# Substitutions in an antibody Fv against a Phenylobacterium cupin protein

The target is a cupin domain-containing protein from Phenylobacterium, and the sequence used may cover only one domain.

Target sequence: MAHLAVKNVSTLNLASLAQELSGAWGRSVLGDVGGVKLKLFRTDGQGLDPEVHEDWAEALLMVEGDLTLVLDGEDVRLSAGDLQLIPAGCVHAIRPGAKAAFLLFDPEP

Starting Fv, heavy and light variable domains: VH: EVQLEESGPELVKPGASVKISCKASGYDVTRAVVNWLRQKPGQGLEWIGWVRRKHNYSNEKFKDKATLTADTSSSIVYMHLSSLTSDDNAVYFCTRKHRYSNLAYWGEGTLLTVSS VL: DILMTQTPLSLPVSLGDQASISCRSSQSEEQGFRKPDYEWYLQKPGQSPTLLIYKNKPNGSGVPDRFSGSGSGTDFTLKISRVEAEDLGVYYCFQSYQMRLTFGAGTKLEVK

Predicted complex (target, then binder):
Amino acid sequence: MAHLAVKNVSTLNLASLAQELSGAWGRSVLGDVGGVKLKLFRTDGQGLDPEVHEDWAEALLMVEGDLTLVLDGEDVRLSAGDLQLIPAGCVHAIRPGAKAAFLLFDPEP
Amino acid sequence: EVQLEESGPELVKPGASVKISCKASGYDVTRAVVNWLRQKPGQGLEWIGWVRRKHNYSNEKFKDKATLTADTSSSIVYMHLSSLTSDDNAVYFCTRKHRYSNLAYWGEGTLLTVSS
Amino acid sequence: DILMTQTPLSLPVSLGDQASISCRSSQSEEQGFRKPDYEWYLQKPGQSPTLLIYKNKPNGSGVPDRFSGSGSGTDFTLKISRVEAEDLGVYYCFQSYQMRLTFGAGTKLEVK
């Protein structure tokens, strides 16, 4: 009789976890899948100044609320459930004023 | 070897503007993040801002002083400094980011002297 | 605004001495969206600065093993195990956070 069970896998509720984060870019690293980190973030109005990553892409999955991503100089309004890819070499920013949480996928620890 | 060539020394009058250039031999410097820094005589380093292609970002202290641009057709990065005073006397460096190194390559610096 | 507090500002040594330079950031790794990068630069007289230490390690094979970095959080240290004449100059600690750059005031390493 097999005791095969998924003992080391827990189900995470992203919205519940996000409520435990600081609104000042509180973060939690939830896992690593093939070198891609899964990071949960929360903001209560802080934006992100422009940045660019020449060697890697990232993805942003909205969990809660709305925010405006500036992607290569163009505003993209994102809401819960939206998934946005950010290609390598693409300058991106987040406008201030959002109350939101999202899951970030990238290789950076 | 990557080398950044800055424009030569500048002697200007108060109230004038100047445009300092930065380019590299053999590759398009506008494809990378280029930072501009200054160093006043006998003092440390101050960050002015960065530029990459059509994007730029400046230290708040310099937002009304410096305008950073790139001309992708000529592969040159520029810094335009306006309303110059003796407080702007400094050596101005361009630096290029490479992978994870923020200031991997440096120009030799451009001496700016604002005379009375 | 982020401050990088560097001590000492002047460090007179005899050649062969060990030297130690400290740097403190007003911003911790626990805050913000990204983790800061910390670097050390050496500026020799009449020259542009050059990268010495990246993430507490010498930057490539051109940096002698006598240079080492250590520290975490907000407190960082550069050490030189045996100072040589070619090591003289001004050392800057440096932080990059979301592509915003901040330097310490510098430490002049000079012979007594």

The site combines strand residues, including target W25, R27, F41, F102 and L104, with an acidic stretch from Q46 to W56 and loops around D72, G89 and E108. Numbering is sequential along each chain, with no antibody scheme applied. All structures and binding outcomes here are computed, and none comes from an assay. Each mutant is built on and compared with the reference, the best design so far.

Mutant 1. With light N56D in CDR-L2 and light M99Q in CDR-L3, predicted binding is weaker. Light N56 has no steady target contact, while light M99 lies against target E51 and V52. The mutant cannot be placed reliably on the target, so its contacts offer no explanation.

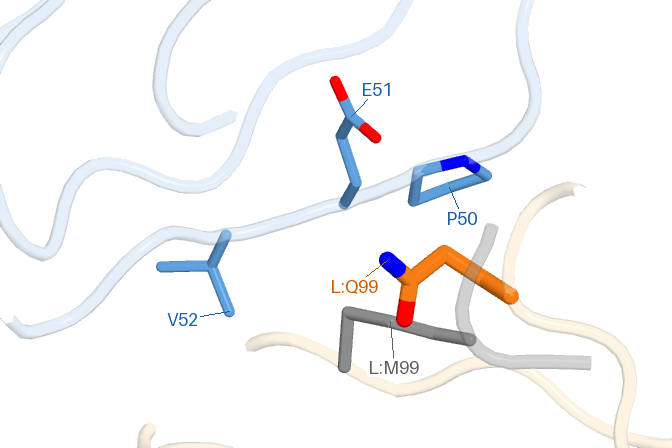
Light M99Q near target P50, E51 and V52, with the old side chain gray, the new one orange and target residues blue. These views use one predicted model apiece and draw its polar contacts as dashes; a bond that most other predictions lack is treated as absent in the text.

Mutant 2. Light F33I, in CDR-L1, leaves computed binding about the same. The phenylalanine sits in a hydrophobic pocket of target W25, F41, L48, F102 and L104. Isoleucine reaches all but L104, suggesting that a sizeable aliphatic group can replace the ring.

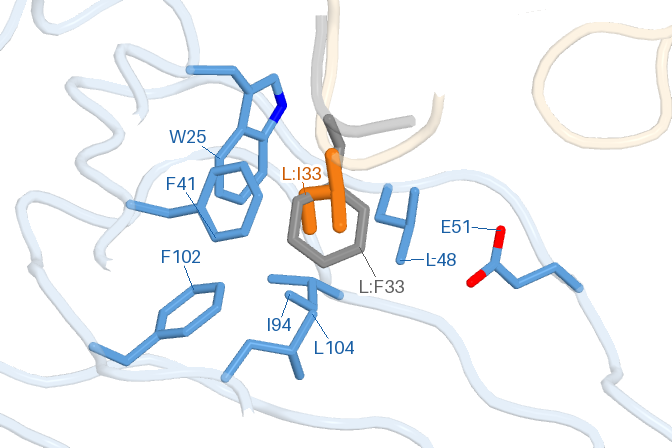
Light F33I among target W25, F41, L48, F102 and L104.

Mutant 3. Heavy H55Y in CDR-H2, together with light M99Q, is expected to hurt. Histidine hydrogen-bonds to target D72; tyrosine bonds to the backbone of D72 and G73, and still touches V91. The glutamine trades packing on target V52 for a bond to its backbone. Salt bridges from heavy R52 to target E54 and heavy K54 to target D72 disappear, though heavy R96 picks up E54. Either substitution could be responsible.

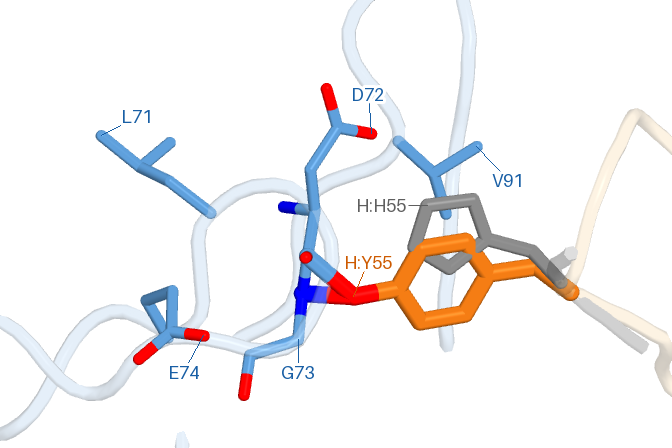
Heavy H55Y beside target D72, G73 and V91.

Mutant 4. Computed binding goes down with light F33A. Alanine touches only target W25, and neighbouring light R34 loses its hydrogen bond to target H53. A methyl group probably leaves too much of the pocket empty.

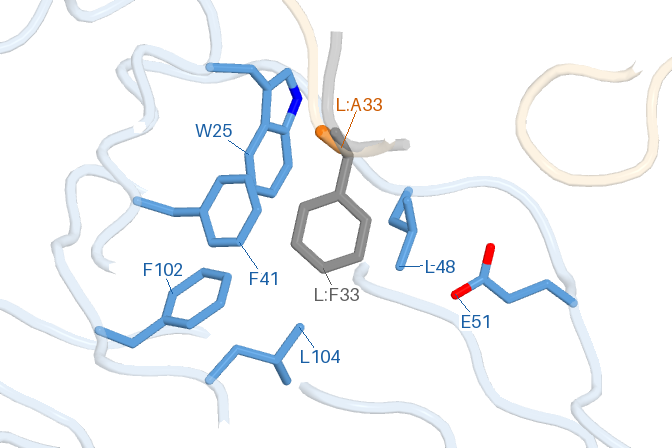
Light F33A with target W25, F41, L48, F102 and L104.

Mutant 5. Light F33H with light R100L, in CDR-L3, makes predicted binding far weaker. The pair puts a polar ring in place of the pocket phenylalanine and removes the arginine that pairs with target D49. Both are plausible costs, but no dependable bound structure emerges to distinguish them.

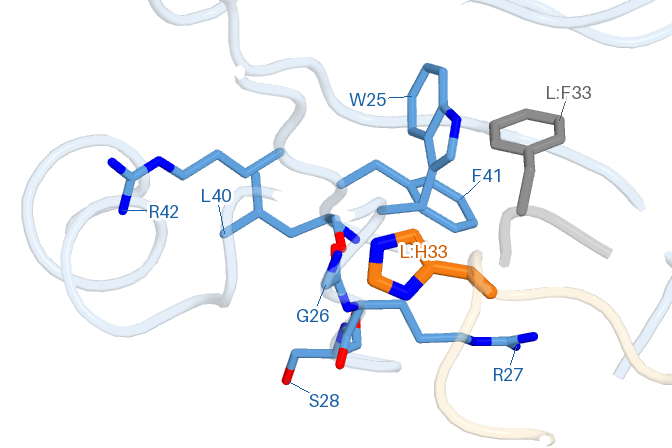
Light F33H, laid onto the earlier design's pose, near target W25, R27 and F41.

Mutant 6. Heavy H55N plus light F33Y lowers computed binding. Tyrosine keeps the phenylalanine's pocket contacts. Asparagine retains the hydrogen bond to target D72 and contact with V91, but no longer packs against D72, and heavy K54 loses its salt bridge there. The contact losses centre on CDR-H2, although neither substitution is isolated.

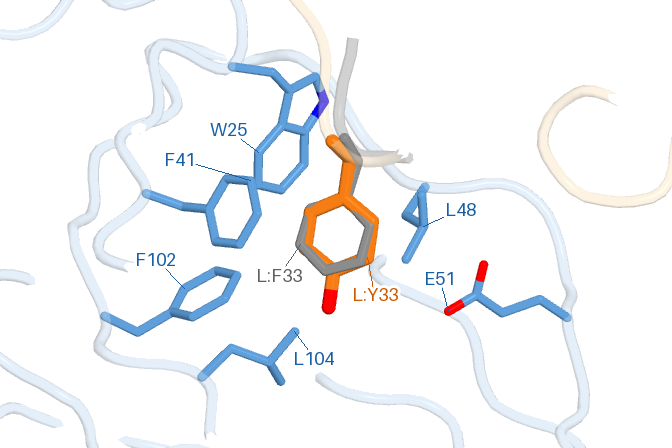
Light F33Y among target W25, F41, L48, F102 and L104.

Mutant 7. Heavy Y57F, in CDR-H2, strengthens predicted binding. Tyrosine hydrogen-bonds to target D49 and rests on P50, whereas phenylalanine packs against both. Light K35 also comes into contact with target R27. The hydroxyl's bond may not repay the cost of shedding water. This mutant becomes the reference.

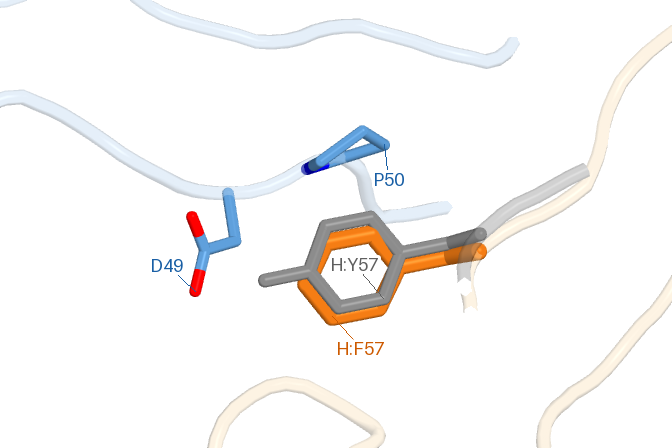
Heavy Y57F beside target D49 and P50.

Mutant 8. On its own, light M99Q is expected to hurt. Glutamine stays against target E51 but again swaps packing on V52 for a backbone hydrogen bond. Nonpolar contact with the valine appears to be worth more, which may partly explain mutants 1 and 3.

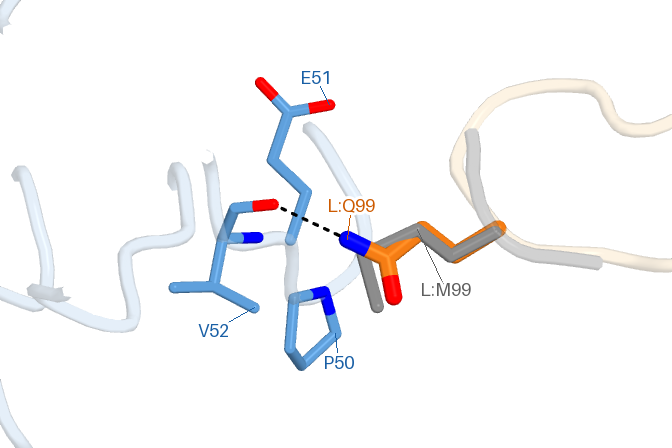
Light M99Q beside target P50, E51 and V52.

Mutant 9. Heavy S101R, in CDR-H3, makes little difference to computed binding. Neither side chain has a lasting target contact. Heavy R99 gains a salt bridge to target D55 and light K35 leaves target R27, with no clear net effect.

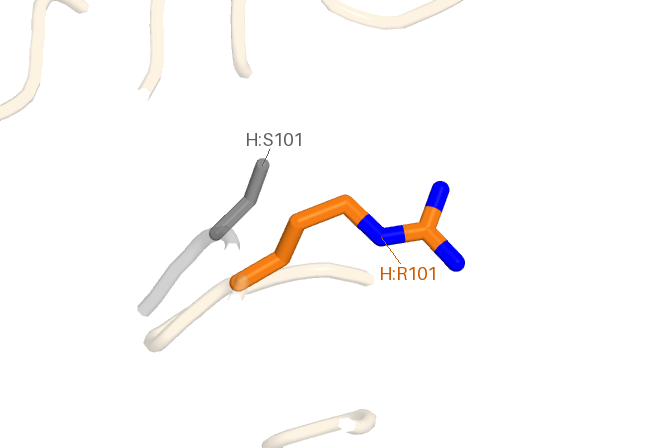
Heavy S101R, with no target residue close enough to be drawn.

Mutant 10. Computed binding goes down sharply with heavy V33Y in CDR-H1 and heavy W50T in CDR-H2. Valine only grazes target V52 and E54, while tyrosine presses on E54. Threonine loses the tryptophan's contact with target P50. The Fv shifts, and heavy H55 comes away from target D72 and V91. Added bulk, lost cover for the proline, or both may be the cause.

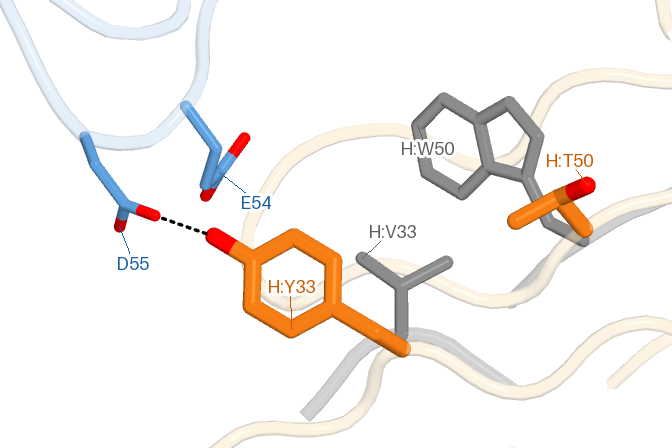
Heavy V33Y and W50T near target E54 and D55, with the old binder laid onto the new pose.

Mutant 11. Predicted binding is essentially unchanged by heavy F57W with light G32A, in CDR-L1. Tryptophan covers target D49 and P50 as phenylalanine does, and alanine, like glycine, only brushes target W25 and R27. The larger ring seems tolerated without adding anything clear.

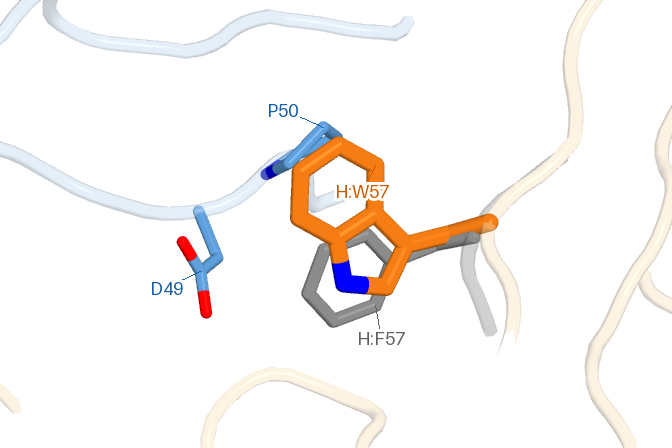
Heavy F57W beside target D49 and P50.

Mutant 12. Heavy R52W in CDR-H2, paired with light F33M, is expected to hurt greatly. Methionine keeps the pocket contacts. Tryptophan preserves the arginine's packing on target V52 and G89 and its bond to the G89 backbone, and adds V91, but cannot form the salt bridge to E54. Light R34 also loses its bridge to target E108. Bulk at heavy 52 may fit poorly, but the methionine cannot be excluded as a cause.

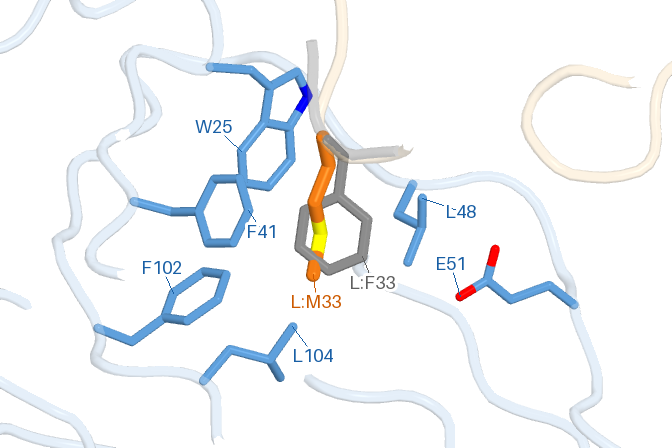
Light F33M among target W25, F41, L48, F102 and L104.

Mutant 13. With heavy W50Y and heavy R52L, predicted binding is much weaker. Tyrosine scarcely reaches target P50, and leucine keeps V52 while losing E54 and G89. Heavy F57 also lifts off target D49 and P50. Together the substitutions appear to loosen the hold of CDR-H2 on the acidic loop.

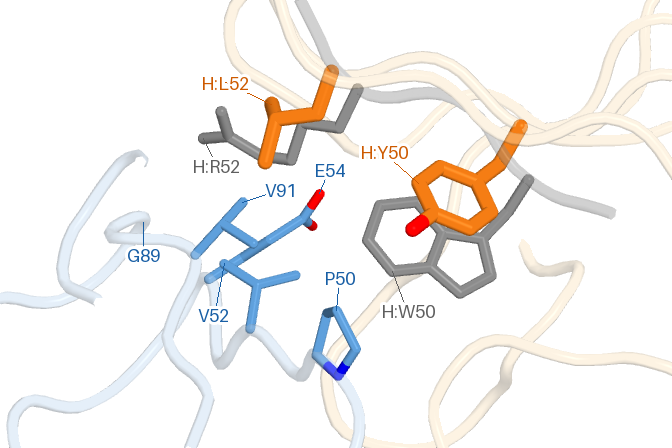
Heavy R52L and W50Y near target P50, V52, E54 and G89.

Mutant 14. Light F33Y alone holds computed binding roughly level. Tyrosine meets the same pocket residues as phenylalanine, so there seems to be room for the hydroxyl. This points to heavy H55N as the likelier cost in mutant 6, although the reference has since changed.

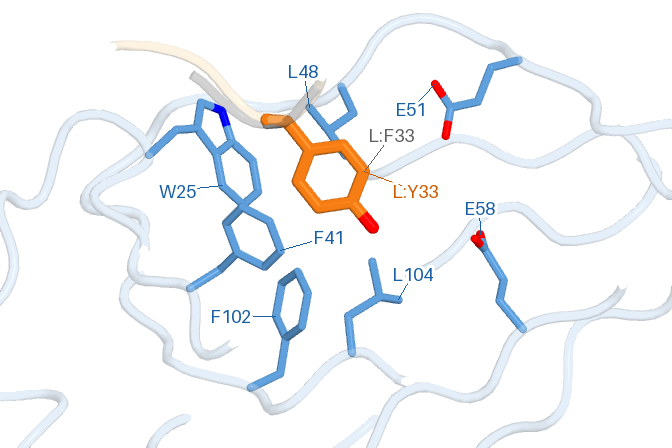
Light F33Y with target W25, F41, L48, F102 and L104.

Mutant 15. Heavy K54G in CDR-H2 and heavy R99K in CDR-H3 together weaken predicted binding. Glycine gives up the lysine's packing on target D72, and heavy R52 stops packing on target G89. Position 99 skims target D55 with either side chain. A more flexible CDR-H2 is one possible explanation.

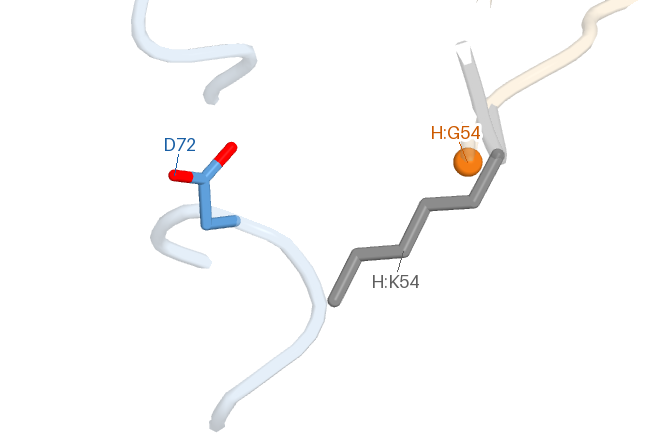
Heavy K54G beside target D72.

Mutant 16. Heavy R52H with light F33I leaves predicted binding much as it was. Isoleucine again misses only target L104. Histidine rests on target V52 and V91, losing the arginine's links to E54 and G89, while the heavy V33 backbone bonds to E54. The salt bridge thus seems dispensable, and its loss alone is unlikely to explain mutants 12 and 13.

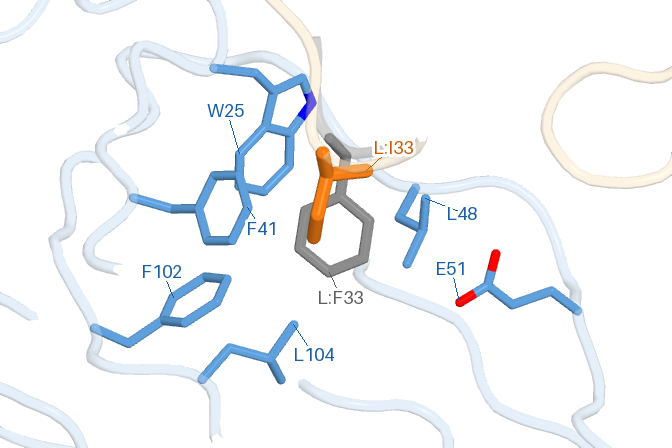
Light F33I with target W25, F41, L48, F102 and L104.

Mutant 17. Computed binding goes up with light K35D in CDR-L1 and light Q98N in CDR-L3. Lysine places a positive charge against target R27, whereas aspartate forms a salt bridge with it. Glutamine packs on target L48, while the shorter asparagine hydrogen-bonds to E51 and the D49 backbone. Either could outweigh the lost contacts of light F33 with target L104 and light R34 with target E108. Both carry forward into the new reference.

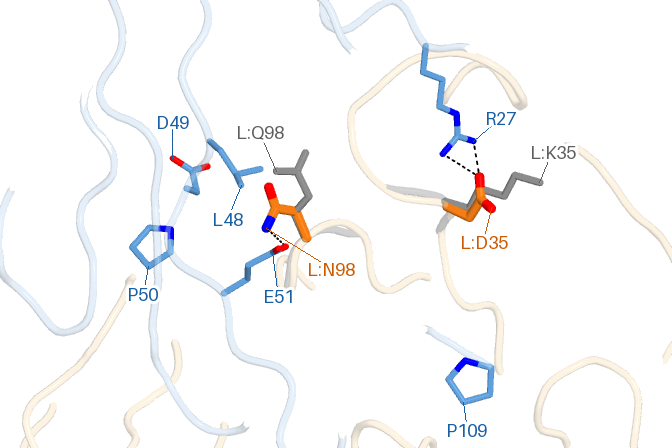
Light Q98N and K35D near target R27, L48, D49 and E51.

Mutant 18. Heavy S101R with light Q31R, in CDR-L1, is expected to help. Heavy 101 still makes no steady contact. Light Q31 has none either, but arginine lies along target W25 and Q46 and bonds to the G47 backbone. The backbones of light G32 and F33 gain hydrogen bonds to target W25 and K39, respectively. Against this, light E30 nears the like-charged target D49, and heavy K54 loses its bridge to target D72. Given mutant 9, light Q31R is the likelier source of the gain. Both substitutions are kept.

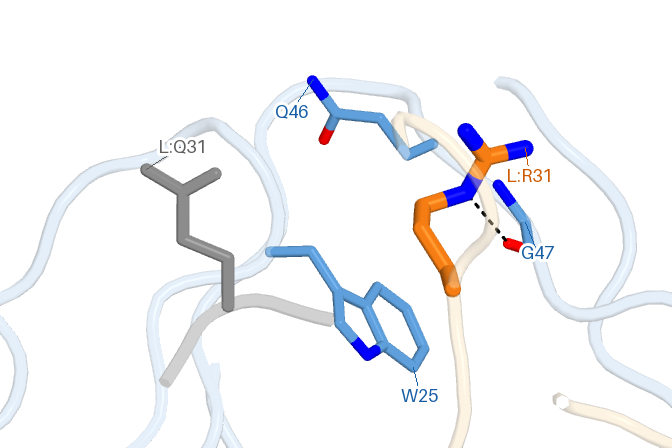
Light Q31R beside target W25, Q46 and G47, with the old binder laid onto the new pose.

Mutant 18 is the best design overall, carrying heavy Y57F and S101R and light Q31R, K35D and Q98N. Its predicted binding is far stronger than that of the starting Fv, and its interface is modelled with confidence.

Final Fv: VH: EVQLEESGPELVKPGASVKISCKASGYDVTRAVVNWLRQKPGQGLEWIGWVRRKHNFSNEKFKDKATLTADTSSSIVYMHLSSLTSDDNAVYFCTRKHRYRNLAYWGEGTLLTVSS VL: DILMTQTPLSLPVSLGDQASISCRSSQSEERGFRDPDYEWYLQKPGQSPTLLIYKNKPNGSGVPDRFSGSGSGTDFTLKISRVEAEDLGVYYCFQSYNMRLTFGAGTKLEVK

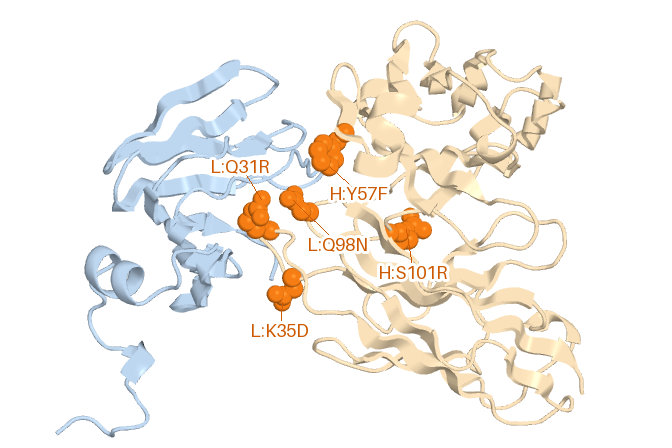
The final complex, with the target pale blue, the binder pale orange and side chains that differ from the start as orange spheres.

The predictions favor a large, mostly hydrophobic side chain at light 33, filling the pocket around target W25, F41, L48 and F102. Phenylalanine, tyrosine and isoleucine all serve, while alanine appears too small. Around it, the favored design has arginine at light 31 along target W25 and aspartate at light 35 facing target R27. Light R34 pairs with target E51, E58 and D106, though it is never varied.

Along the acidic loop, the predictions favor nonpolar cover as well as polar partners: heavy W50 and F57 over target P50, light M99 on V52, light N98 bonding to E51 and the D49 backbone, and light R100 pairing with D49. Heavy 52 accepts arginine or histidine, and heavy H55 meets target D72 and V91. The clearest things to avoid are alanine at light 33, glutamine at light 99 and a return to tyrosine at heavy 57. Shrinking heavy W50, placing tryptophan or leucine at heavy 52, and replacing heavy K54, heavy H55 or light R100 also accompany weaker computed binding, but that evidence comes only from paired substitutions.